Researcher: Let's start with the surface. The target is chemotaxis protein CheW from Halorubellus, and the antibody covers a patch of strands, a helical stretch and loops where acidic side chains lie close to oily ones. These are the sequences, numbered sequentially along each chain.

Target: MSADLPDELQDVEVSSPSDDETRESDTDRGDGDGDPDEFEDFVVFAVGDRRLAVSVDAVRNIVTVGATTRVPRAASAIDGIMDLRGEITAIIDARSHFPTRAAEPATSDQRIIVFDMPQGRQSAGIRVDAVEGVELFPLKYVTPSETVDDEAADHPLVAALLHRVENGEKTDPVGLVDVEGIVEASGPVGQSDDAPSNVS

Starting antibody: VH: QVQLVQSGAEVKKPGSSVKVSCKASGGTFSDYGISWVRQAPGQGLEWMGGIIPIFGTINYAQKFQGRVTITADESTSTAYMELSSLRSEDTAVYYCARHEARRSSKRYIFDVWGQGTLVTVSS VL: AIRMTQSPSSVSASVGDRVTITCRASQGEVALVAWYQQKPGRAPKLLISTISRLQSGVPSRFSGGGSGRGFTLTISSLQLEDFATYYCQQYMDDEPTFGQGTKVEIK

This is the structural model for those sequences.
């Protein structure tokens, strides 16, 4: 399963699909090409040693970790459900998708990023080790995961790497998470009416 | 260089409706959304709702749901806000303001504002 | 919706003073905060987005900060044109909401 770029990035020209992103980035910097550089905001978060991100446009809100109600027969990636202001939200454990040796931080330091799901879809959120904040990234340095040979991109749910350039050098990458993919990979939360052929 | 020009002040009786216009010039109307924000005398700012014409998206603040109707006419680059069942508490300056054209609420910040329209509700 | 509460409600200050205005969110974690300046009889003017991102044309004496639920607007050396009312605004949840305002007055 290959991670997909978020909708807001699909209309934006990104770095060439080459294994050598440094060479392609140097030739694609848009010097005198036309339009000004485009930027987008991303919520940056941590799961163990990984720095990950989702588009701000994919986020409904960010909340502290509260009590969850376990759902019988839910997939192992699902912590349970929470009632978030009258909206029942499935809580995905990010560490089940991004395994790490790092110790889990205190619950009071953790956060849930609630996704902005399409109307009629089950509300879902992901529990993460920490939210670092909203950061601005230039879109010309977004490199799709299938175009790079980088350990940070070596994960089915990482759609791309986000970089900035400082002093002529790319910063350490942030892995852009495929939101649709992580929700899909977490499995069902109970029986749903959106799957008409869900009988065994 | 985007400018938003609103219709003039209005005096209304309780129970009636008011419709305020907001005409945009400069830039392409479909490149942004238009929101309505009101300010009662001596009070703060209150978002009422907004429209994003390119997506056909209309969102209302819960407080105004059922009383406010927001529309737009792309051919005239004009947005409208109609507030019904007026009460004296609806006396306020009503602003239109533009924001980026996105489906996400994470873009409701307002970099260009109309001049405001005073609506006075009195018997 | 997330409520935003500003303090103080007003401040008396002189030209050259450092002024700090605070804004607190009622709930959640708010990563998207804007600040506006409004002079009497005028529409608000956007100063800061994303907690600390200064808008084009806004003097560098304005700065924003904070995280979680607590945010600040700081004017490092107050100028005559800075006497106004300031509003914070969150745009993190479904419905943007404003603080009640802080009036900065000449002493």
């Amino acid at each position: 399963m290959s991670a997909d770029l978020p909708d807001e990035l699909q209309d934006v020209e990104v770095s060439s699909p080459s294994d050598d992103e440094t060479r392609e980035s140097d030739t694609d910097r848009g010097d005198g090409d036309g339009d000004p550089d485009e930027f987008e905001d991303f919520v940056v978060f941590a799961v163990g040693d990984r720095r990950l991100a989702v588009s701000v446009d994919a986020v409904r809100n960010i909340v502290t970790v509260g009590a969850t109600t376990r759902v019988p027969r839910a997939a192992s990636a699902i912590d349970g459900i929470m009632d978030l202001r009258g909206e029942i939200t499935a809580i995905i454990d990010a560490r089940s998708h991004f395994p790490t040796r790092a110790a889990e931080p205190a619950t009071s330091d953790q956060r849930i990023i609630v996704f902005d799901m399409p109307q009629g879809r089950q509300s879902a959120g992901i529990r993460v080790d920490a939210v670092e904040g909203v950061e601005l990234f230039p879109l010309k340095y977004v490199t799709p995961s299938e175009t790079v040979d980088d350990e940070a991109a070596d994960h089915p749910l990482v759609a791309a790497l986000l970089h900035r350039v400082e002093n002529g050098e790319k910063t350490d990458p942030v892995g852009l998470v495929d939101v649709e993919g992580i929700v899909e990979a977490s499995g069902p939360v109970g029986q749903s009416d959106d799957a008409p052929s869900n009988v065994s | 260089q985007v400018q938003l020009v609103q219709s003039g002040a209005e005096v209304k009786k309780p129970g009636s409706s008011v419709k305020v216009s907001c005409k945009a010039s400069g830039g392409t109307f479909s490149d942004y959304g238009i929101s309505w924000v009101r300010q009662a005398p001596g009070q703060g700012l209150e978002w009422m709702g907004g429209i994003i014409p390119i997506f056909g998206t209309i969102n209302y603040a819960q407080k105004f749901q059922g009383r406010v109707t927001i529309t737009a006419d792309e051919s005239t680059s004009t947005a409208y806000m109609e507030l019904s069942s007026l009460r004296s508490e609806d006396t306020a300056v009503y602003y239109c303001a533009r924001h980026e054209a996105r489906r996400s609420s994470k873009r409701y910040i307002f970099d260009v504002w109309g001049q405001g329209t005073l609506v006075t509700v009195s018997s | 919706a997330i409520r935003m509460t500003q303090s103080p409600s007003s401040v008396s200050a002189s030209v050259g003073d450092r002024v700090t205005i605070t804004c607190r969110a009622s709930q959640g974690e708010v990563a998207l905060v804007a600040w506006y300046q409004q002079k009497p009889g005028r529409a608000p003017k956007l100063l800061i987005s994303t907690i600390s991102r200064l808008q084009s044309g806004v003097p560098s004496r304005f700065s924003g900060g904070g995280s979680g639920r607590g945010f600040t607007l700081t004017i490092s050396s107050l100028q005559l044109e800075d006497f106004a009312t300031y509003y914070c605004q969150q745009y993190m949840d479904d419905e943007p909401t404003f603080g009640q305002g802080t009036k900065v007055e000449i002493k």

What holds the starting pose together?

Modeller: Keep in mind that the structures and the binding effects alike are calculated; none of this has been measured. In the model, heavy Arg102 and Arg107, both in CDR-H3, form salt bridges with target Glu40 and Asp57. On the light chain, Glu29 in CDR-L1 pairs with target Arg111 and also meets Ile62, while Arg53 in CDR-L2 pairs with target Asp41 and packs against Leu136. Light Leu32 and Thr50 cover target Val134. This design is the first parent.

Researcher: The first variant combines heavy Arg102→His, light Glu29→Lys and light Arg53→Gln. Do these mutations help or hurt predicted binding?

Modeller: They hurt it, by a large predicted margin, so the parent stays. All three parent residues make salt bridges: Arg102 to target Glu40 and Asp57, Glu29 to Arg111, Arg53 to Asp41. The variant has no reliable modelled pose. Lys29 probably repels Arg111, since both are positive, but the three effects can't be separated.

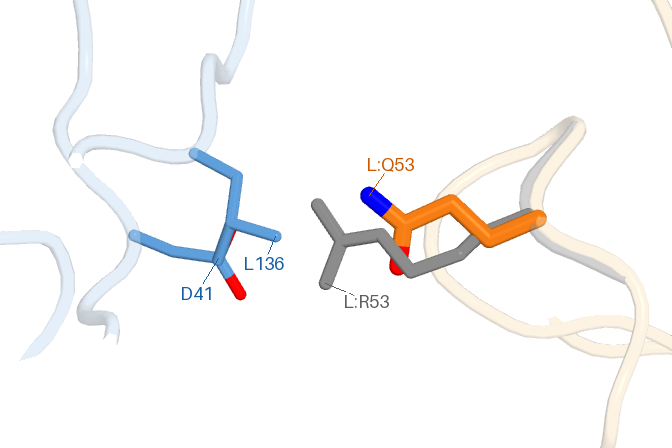
Light Arg53→Gln laid onto the earlier design's pose, with the old side chain gray, the new one orange, and target Asp41 and Leu136 blue. The close-ups each come from a single predicted structure, whose polar contacts are dashed; the text goes by what most predictions agree on, which may be fewer bonds.

Researcher: Next come heavy Ser104→Asp, light Thr50→Asp and light Arg53→Gly. Do they raise, lower or preserve predicted binding?

Modeller: They lower it, and the predicted drop is large; the parent is unchanged. Ser104, in CDR-H3, packs against target Asp57, and Thr50 against Val134. Arg53 supplies the Asp41 salt bridge, which glycine, having no side chain, cannot make. A new acid beside Asp57 is also likely to be unwelcome, though no single mutation can be blamed.

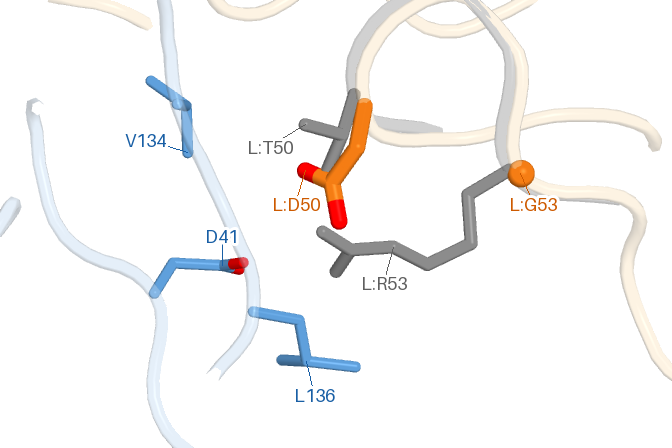
Light Arg53→Gly and Thr50→Asp laid onto the earlier design's pose, with target Asp41, Val134 and Leu136.

Researcher: Where does heavy His99→Asn alone stand relative to the parent in predicted binding?

Modeller: Far behind it, so the mutation is not kept. His99 is in CDR-H3 but has no lasting contact with the target, and the variant's pose can't be trusted. The contacts don't explain the loss.

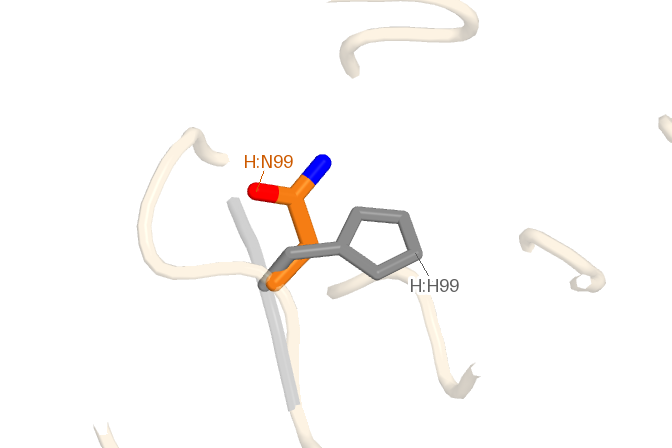
Heavy His99→Asn laid onto the earlier design's pose, with no target residue close enough to be drawn.

Researcher: Consider heavy Arg102→Leu with light Gly28→Ala and Ala31→Val. Is the interaction likely to be reinforced?

Modeller: No, it is likely undermined, with a large predicted loss. The parent remains. Arg102 bridges target Glu40 and Asp57, and leucine has no charge to offer those acids, which probably contributes. Gly28 and Ala31, in CDR-L1, only brush target Ile62 and Val134 respectively. With no dependable pose for the variant, their share is unknown.

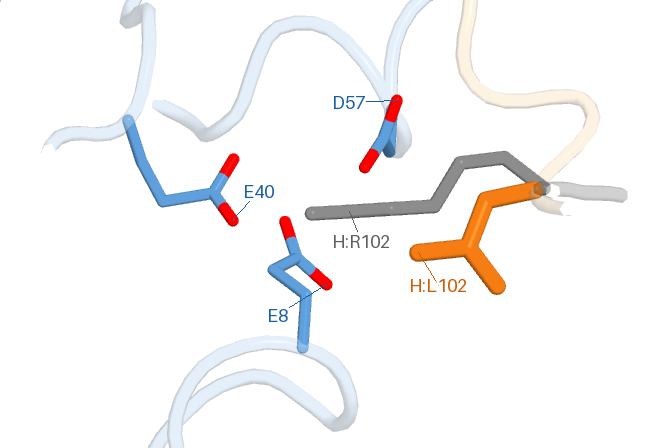
Heavy Arg102→Leu laid onto the earlier design's pose, with target Glu8, Glu40 and Asp57.

Researcher: How would you label heavy Ala101→Pro on its own: gain, loss or neutral for predicted binding?

Modeller: Loss, and a large one, so alanine stays in the parent. Ala101 sits in CDR-H3 without a steady target contact. Proline restricts the backbone, which may disturb the loop, but the variant has no well-defined pose to show that.

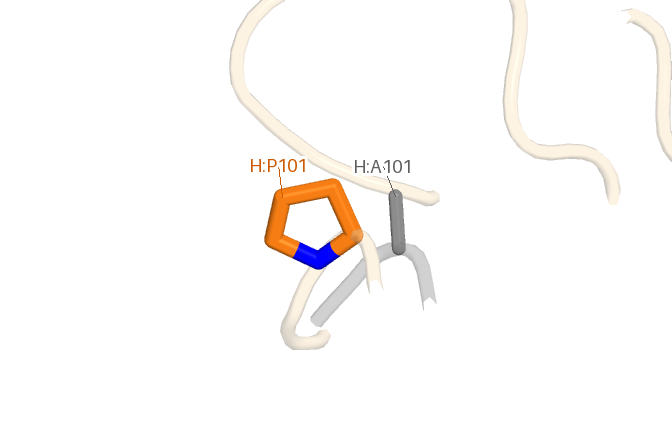
Heavy Ala101→Pro, with no target residue close enough to be drawn.

Researcher: Does combining heavy Arg107→Trp with light Asp93→Asn and Asp94→Ile make a weaker predicted binder?

Modeller: Yes, much weaker by prediction, and the parent holds. Arg107 makes salt bridges with target Glu40 and Asp57; tryptophan is large and aromatic but uncharged. Asp93 and Asp94, in CDR-L3, lie at the edge of contact with target Arg60, and both lose their negative charge. Lost charge pairing is a plausible reason, but the mutations come together and the new pose is unclear.

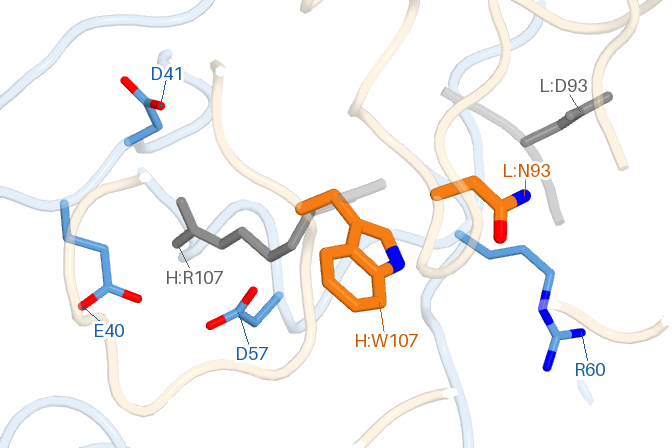
Heavy Arg107→Trp and light Asp93→Asn, with target Glu40, Asp41, Asp57 and Arg60.

Researcher: Now heavy Glu100→Leu and Ala101→Pro, together with light Ala31→Leu. Do they help or hurt predicted binding?

Modeller: They help, by a large predicted margin, and all three carry forward into a new parent. Light Ala31 only grazes target Val134, whereas Leu31 packs against Val43, Ile62, Gly133 and Val134. A larger oily side chain probably suits that oily patch. Heavy positions 100 and 101 still have no steady contact. The pose shifts: Arg107 now hydrogen-bonds to the backbone of target Val56 and Val59, while Arg102 loses its Glu40 salt bridge and Lys106 loses contacts with Val56 and Val59. The gain belongs to the set, and notably Pro101 alone was predicted to do badly in the starting design.

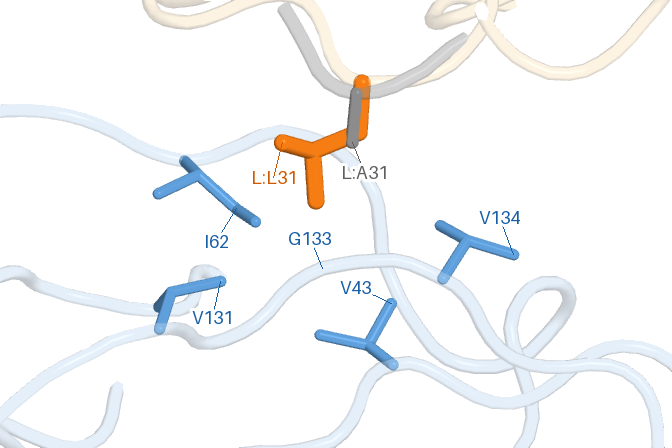
Light Ala31→Leu, with target Val43, Ile62, Val131, Gly133 and Val134.

Researcher: On that new parent, does light Glu29→Asp raise, lower or preserve predicted binding?

Modeller: It raises it; the predicted gain is plain but not as large as the last, and Asp29 joins the parent. Both residues pair with target Arg111, and both pack on Ile62 and share a backbone-to-backbone hydrogen bond with it. Aspartate keeps the negative charge on a shorter side chain. It gives up packing on Arg111 and the pose shifts, so the listed contacts don't show why it scores as an improvement.

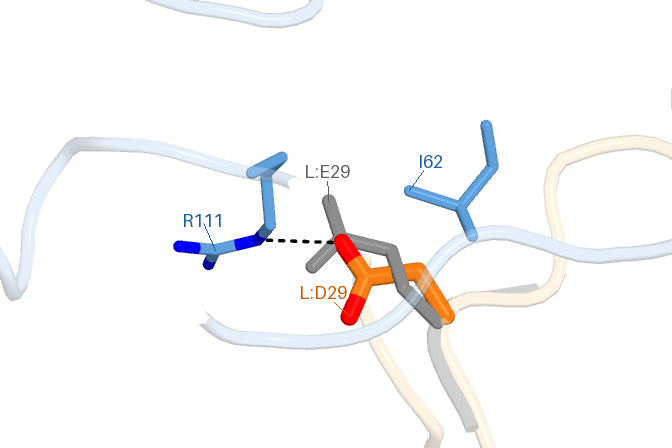
Light Glu29→Asp, with target Ile62 and Arg111.

Researcher: Where does the variant with heavy Arg107→Tyr, light Gly28→Val and light Asp29→Tyr stand relative to this parent?

Modeller: Far behind in predicted binding, so none of the three is kept. Arg107 reaches the backbone of target Val56 and Val59 and packs on Val56. Asp29 supplies the Arg111 salt bridge, and Gly28 lies near Ile62 and Val63. Tyrosine at 29 has no negative charge for Arg111, a likely part of the problem, but the pose is uncertain and the mutations are not separated.

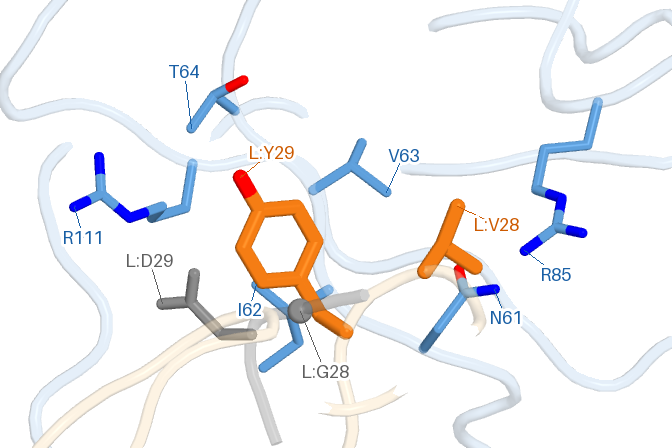
Light Asp29→Tyr and Gly28→Val, with target Asn61, Ile62, Val63, Thr64, Arg85 and Arg111.

Researcher: Is the interaction likely to be reinforced by light Arg53→Tyr alone?

Modeller: No, likely undermined, with a large predicted loss; Arg53 stays. Tyrosine still packs on target Leu136 but drops the salt bridge with Asp41, probably because it lacks the positive charge. In the shifted pose, light Leu32 and Thr50 gain contacts with Asp41. Against that, heavy Arg102 loses its packing on Leu136, heavy Ser105 a hydrogen bond to Asp57, and light Gln27 one to Arg85.

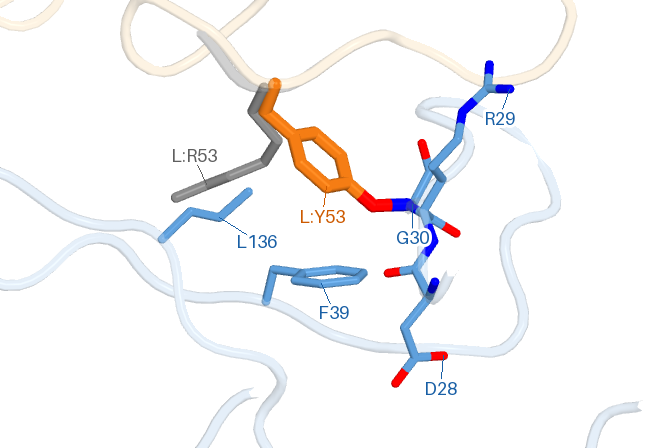
Light Arg53→Tyr, with the old binder laid onto the new pose, and target Asp28, Arg29, Gly30, Phe39 and Leu136.

Researcher: Label heavy Arg102→Leu combined with light Gly28→Asp and Arg53→Lys: gain, loss or neutral?

Modeller: Loss, again large by prediction, and the parent stands. In this parent, Arg102 pairs with target Asp41 and packs on Phe39, Glu40 and Leu136. Leucine is oily enough to pack but can't replace the charge, which probably matters. Lys53 does stay positive, yet with three mutations and no firm pose, its own effect is unknown.

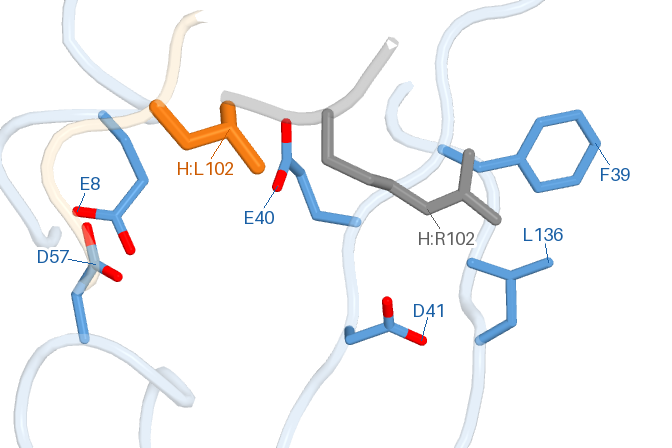
Heavy Arg102→Leu laid onto the earlier design's pose, with target Glu8, Phe39, Glu40, Asp41, Asp57 and Leu136.

Researcher: Does heavy Asp31→Thr make this a weaker predicted binder?

Modeller: Yes, far weaker by prediction, so Asp31 is retained. Position 31, in CDR-H1, has no lasting target contact with either residue. The pose shifts, though: neighbouring Tyr32 loses a hydrogen bond to target Glu38, and Arg102 stops packing on Glu40. Those losses may contribute, but the contacts don't show how this mutation causes them.

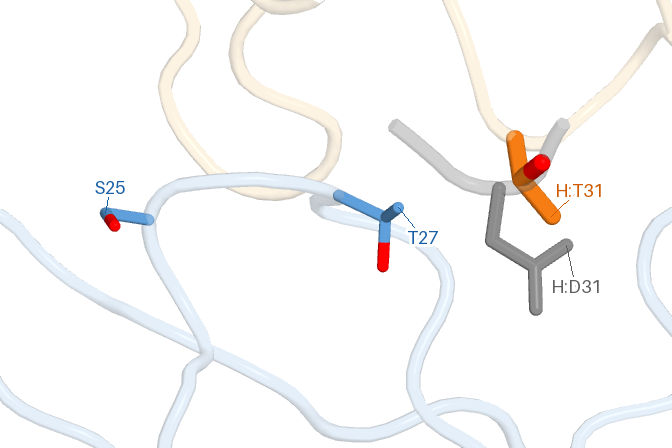
Heavy Asp31→Thr, with target Ser25 and Thr27.

Researcher: What about heavy Arg102→His by itself: does it help or hurt?

Modeller: It hurts; the predicted loss is clear, though not among the large ones, and Arg102 remains. Histidine comes only marginally near target Glu40 and Asp41, without the Asp41 salt bridge or the packing on Phe39 and Leu136. Its smaller, usually neutral side chain is a likely reason. Tyr32 also loses its hydrogen bond to Glu38.

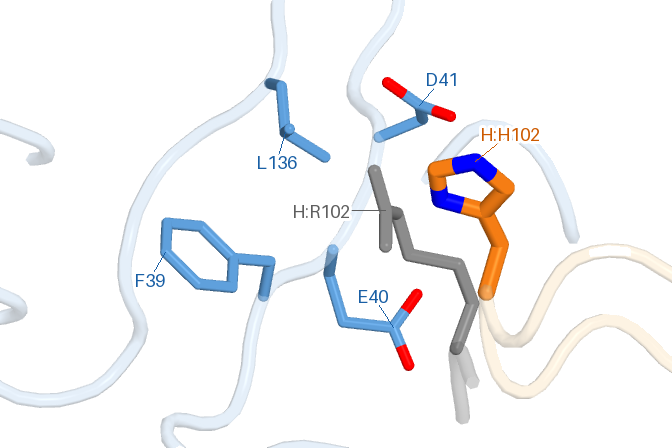
Heavy Arg102→His, with target Phe39, Glu40, Asp41 and Leu136.

Researcher: And light Arg53→Ser alone: does it raise, lower or preserve predicted binding?

Modeller: It lowers it, by a large predicted margin, and the parent is unchanged. Serine is short and uncharged, so it probably can't replace arginine's pairing with target Asp41 or its packing on Leu136; it makes no steady contact at all. Heavy Lys106 also loses its hydrogen bond to the backbone of Asp57.

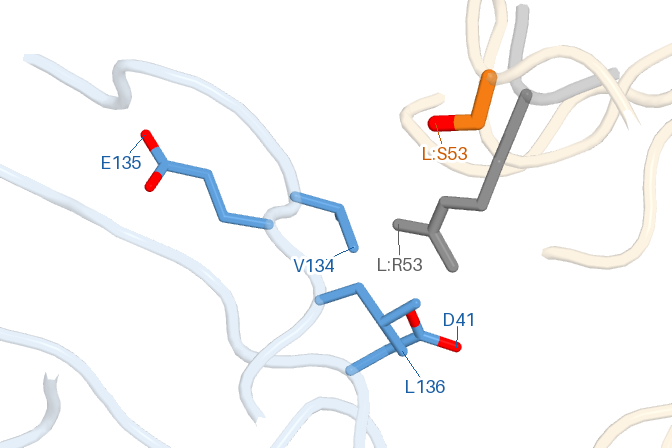
Light Arg53→Ser, with target Asp41, Val134, Glu135 and Leu136.

Researcher: So which design finishes best, and what does it carry?

Modeller: The parent with heavy Leu100 and Pro101 and light Asp29 and Leu31, which is predicted to bind far better than the start.

Final antibody: VH: QVQLVQSGAEVKKPGSSVKVSCKASGGTFSDYGISWVRQAPGQGLEWMGGIIPIFGTINYAQKFQGRVTITADESTSTAYMELSSLRSEDTAVYYCARHLPRRSSKRYIFDVWGQGTLVTVSS VL: AIRMTQSPSSVSASVGDRVTITCRASQGDVLLVAWYQQKPGRAPKLLISTISRLQSGVPSRFSGGGSGRGFTLTISSLQLEDFATYYCQQYMDDEPTFGQGTKVEIK

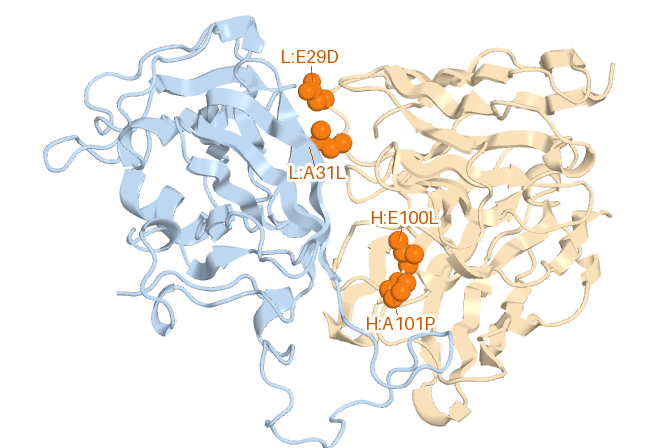
The whole final complex, target pale blue and binder pale orange, with the side chains that differ from the start as orange spheres.

Researcher: What does this target want from a binder?

Modeller: The predictions favor matching its charges and filling its oily patch. Light position 53 wants arginine, for Asp41 and Leu136: tyrosine and serine each do much worse alone, and glutamine, glycine and lysine appear only in losing combinations. Heavy 102 also favors arginine; histidine alone is worse, and leucine loses in both its combinations. Heavy 107 probably wants arginine too, though tryptophan and tyrosine were never tried alone.

Light 29 wants a negative charge facing Arg111, with aspartate predicted better than glutamate. Lysine and tyrosine there belong to losing sets. Light 31 seems to suit leucine, against Val43, Ile62 and Val134, but its gain came with heavy Leu100 and Pro101, and Pro101 fared badly alone in the starting design.

Avoid giving up the positive charge at heavy 102 or light 53, and be wary of adding acid near Asp57. Don't treat residues without contacts as free to change, either: heavy His99→Asn and Asp31→Thr are both predicted to cost a great deal, for reasons the contacts leave open.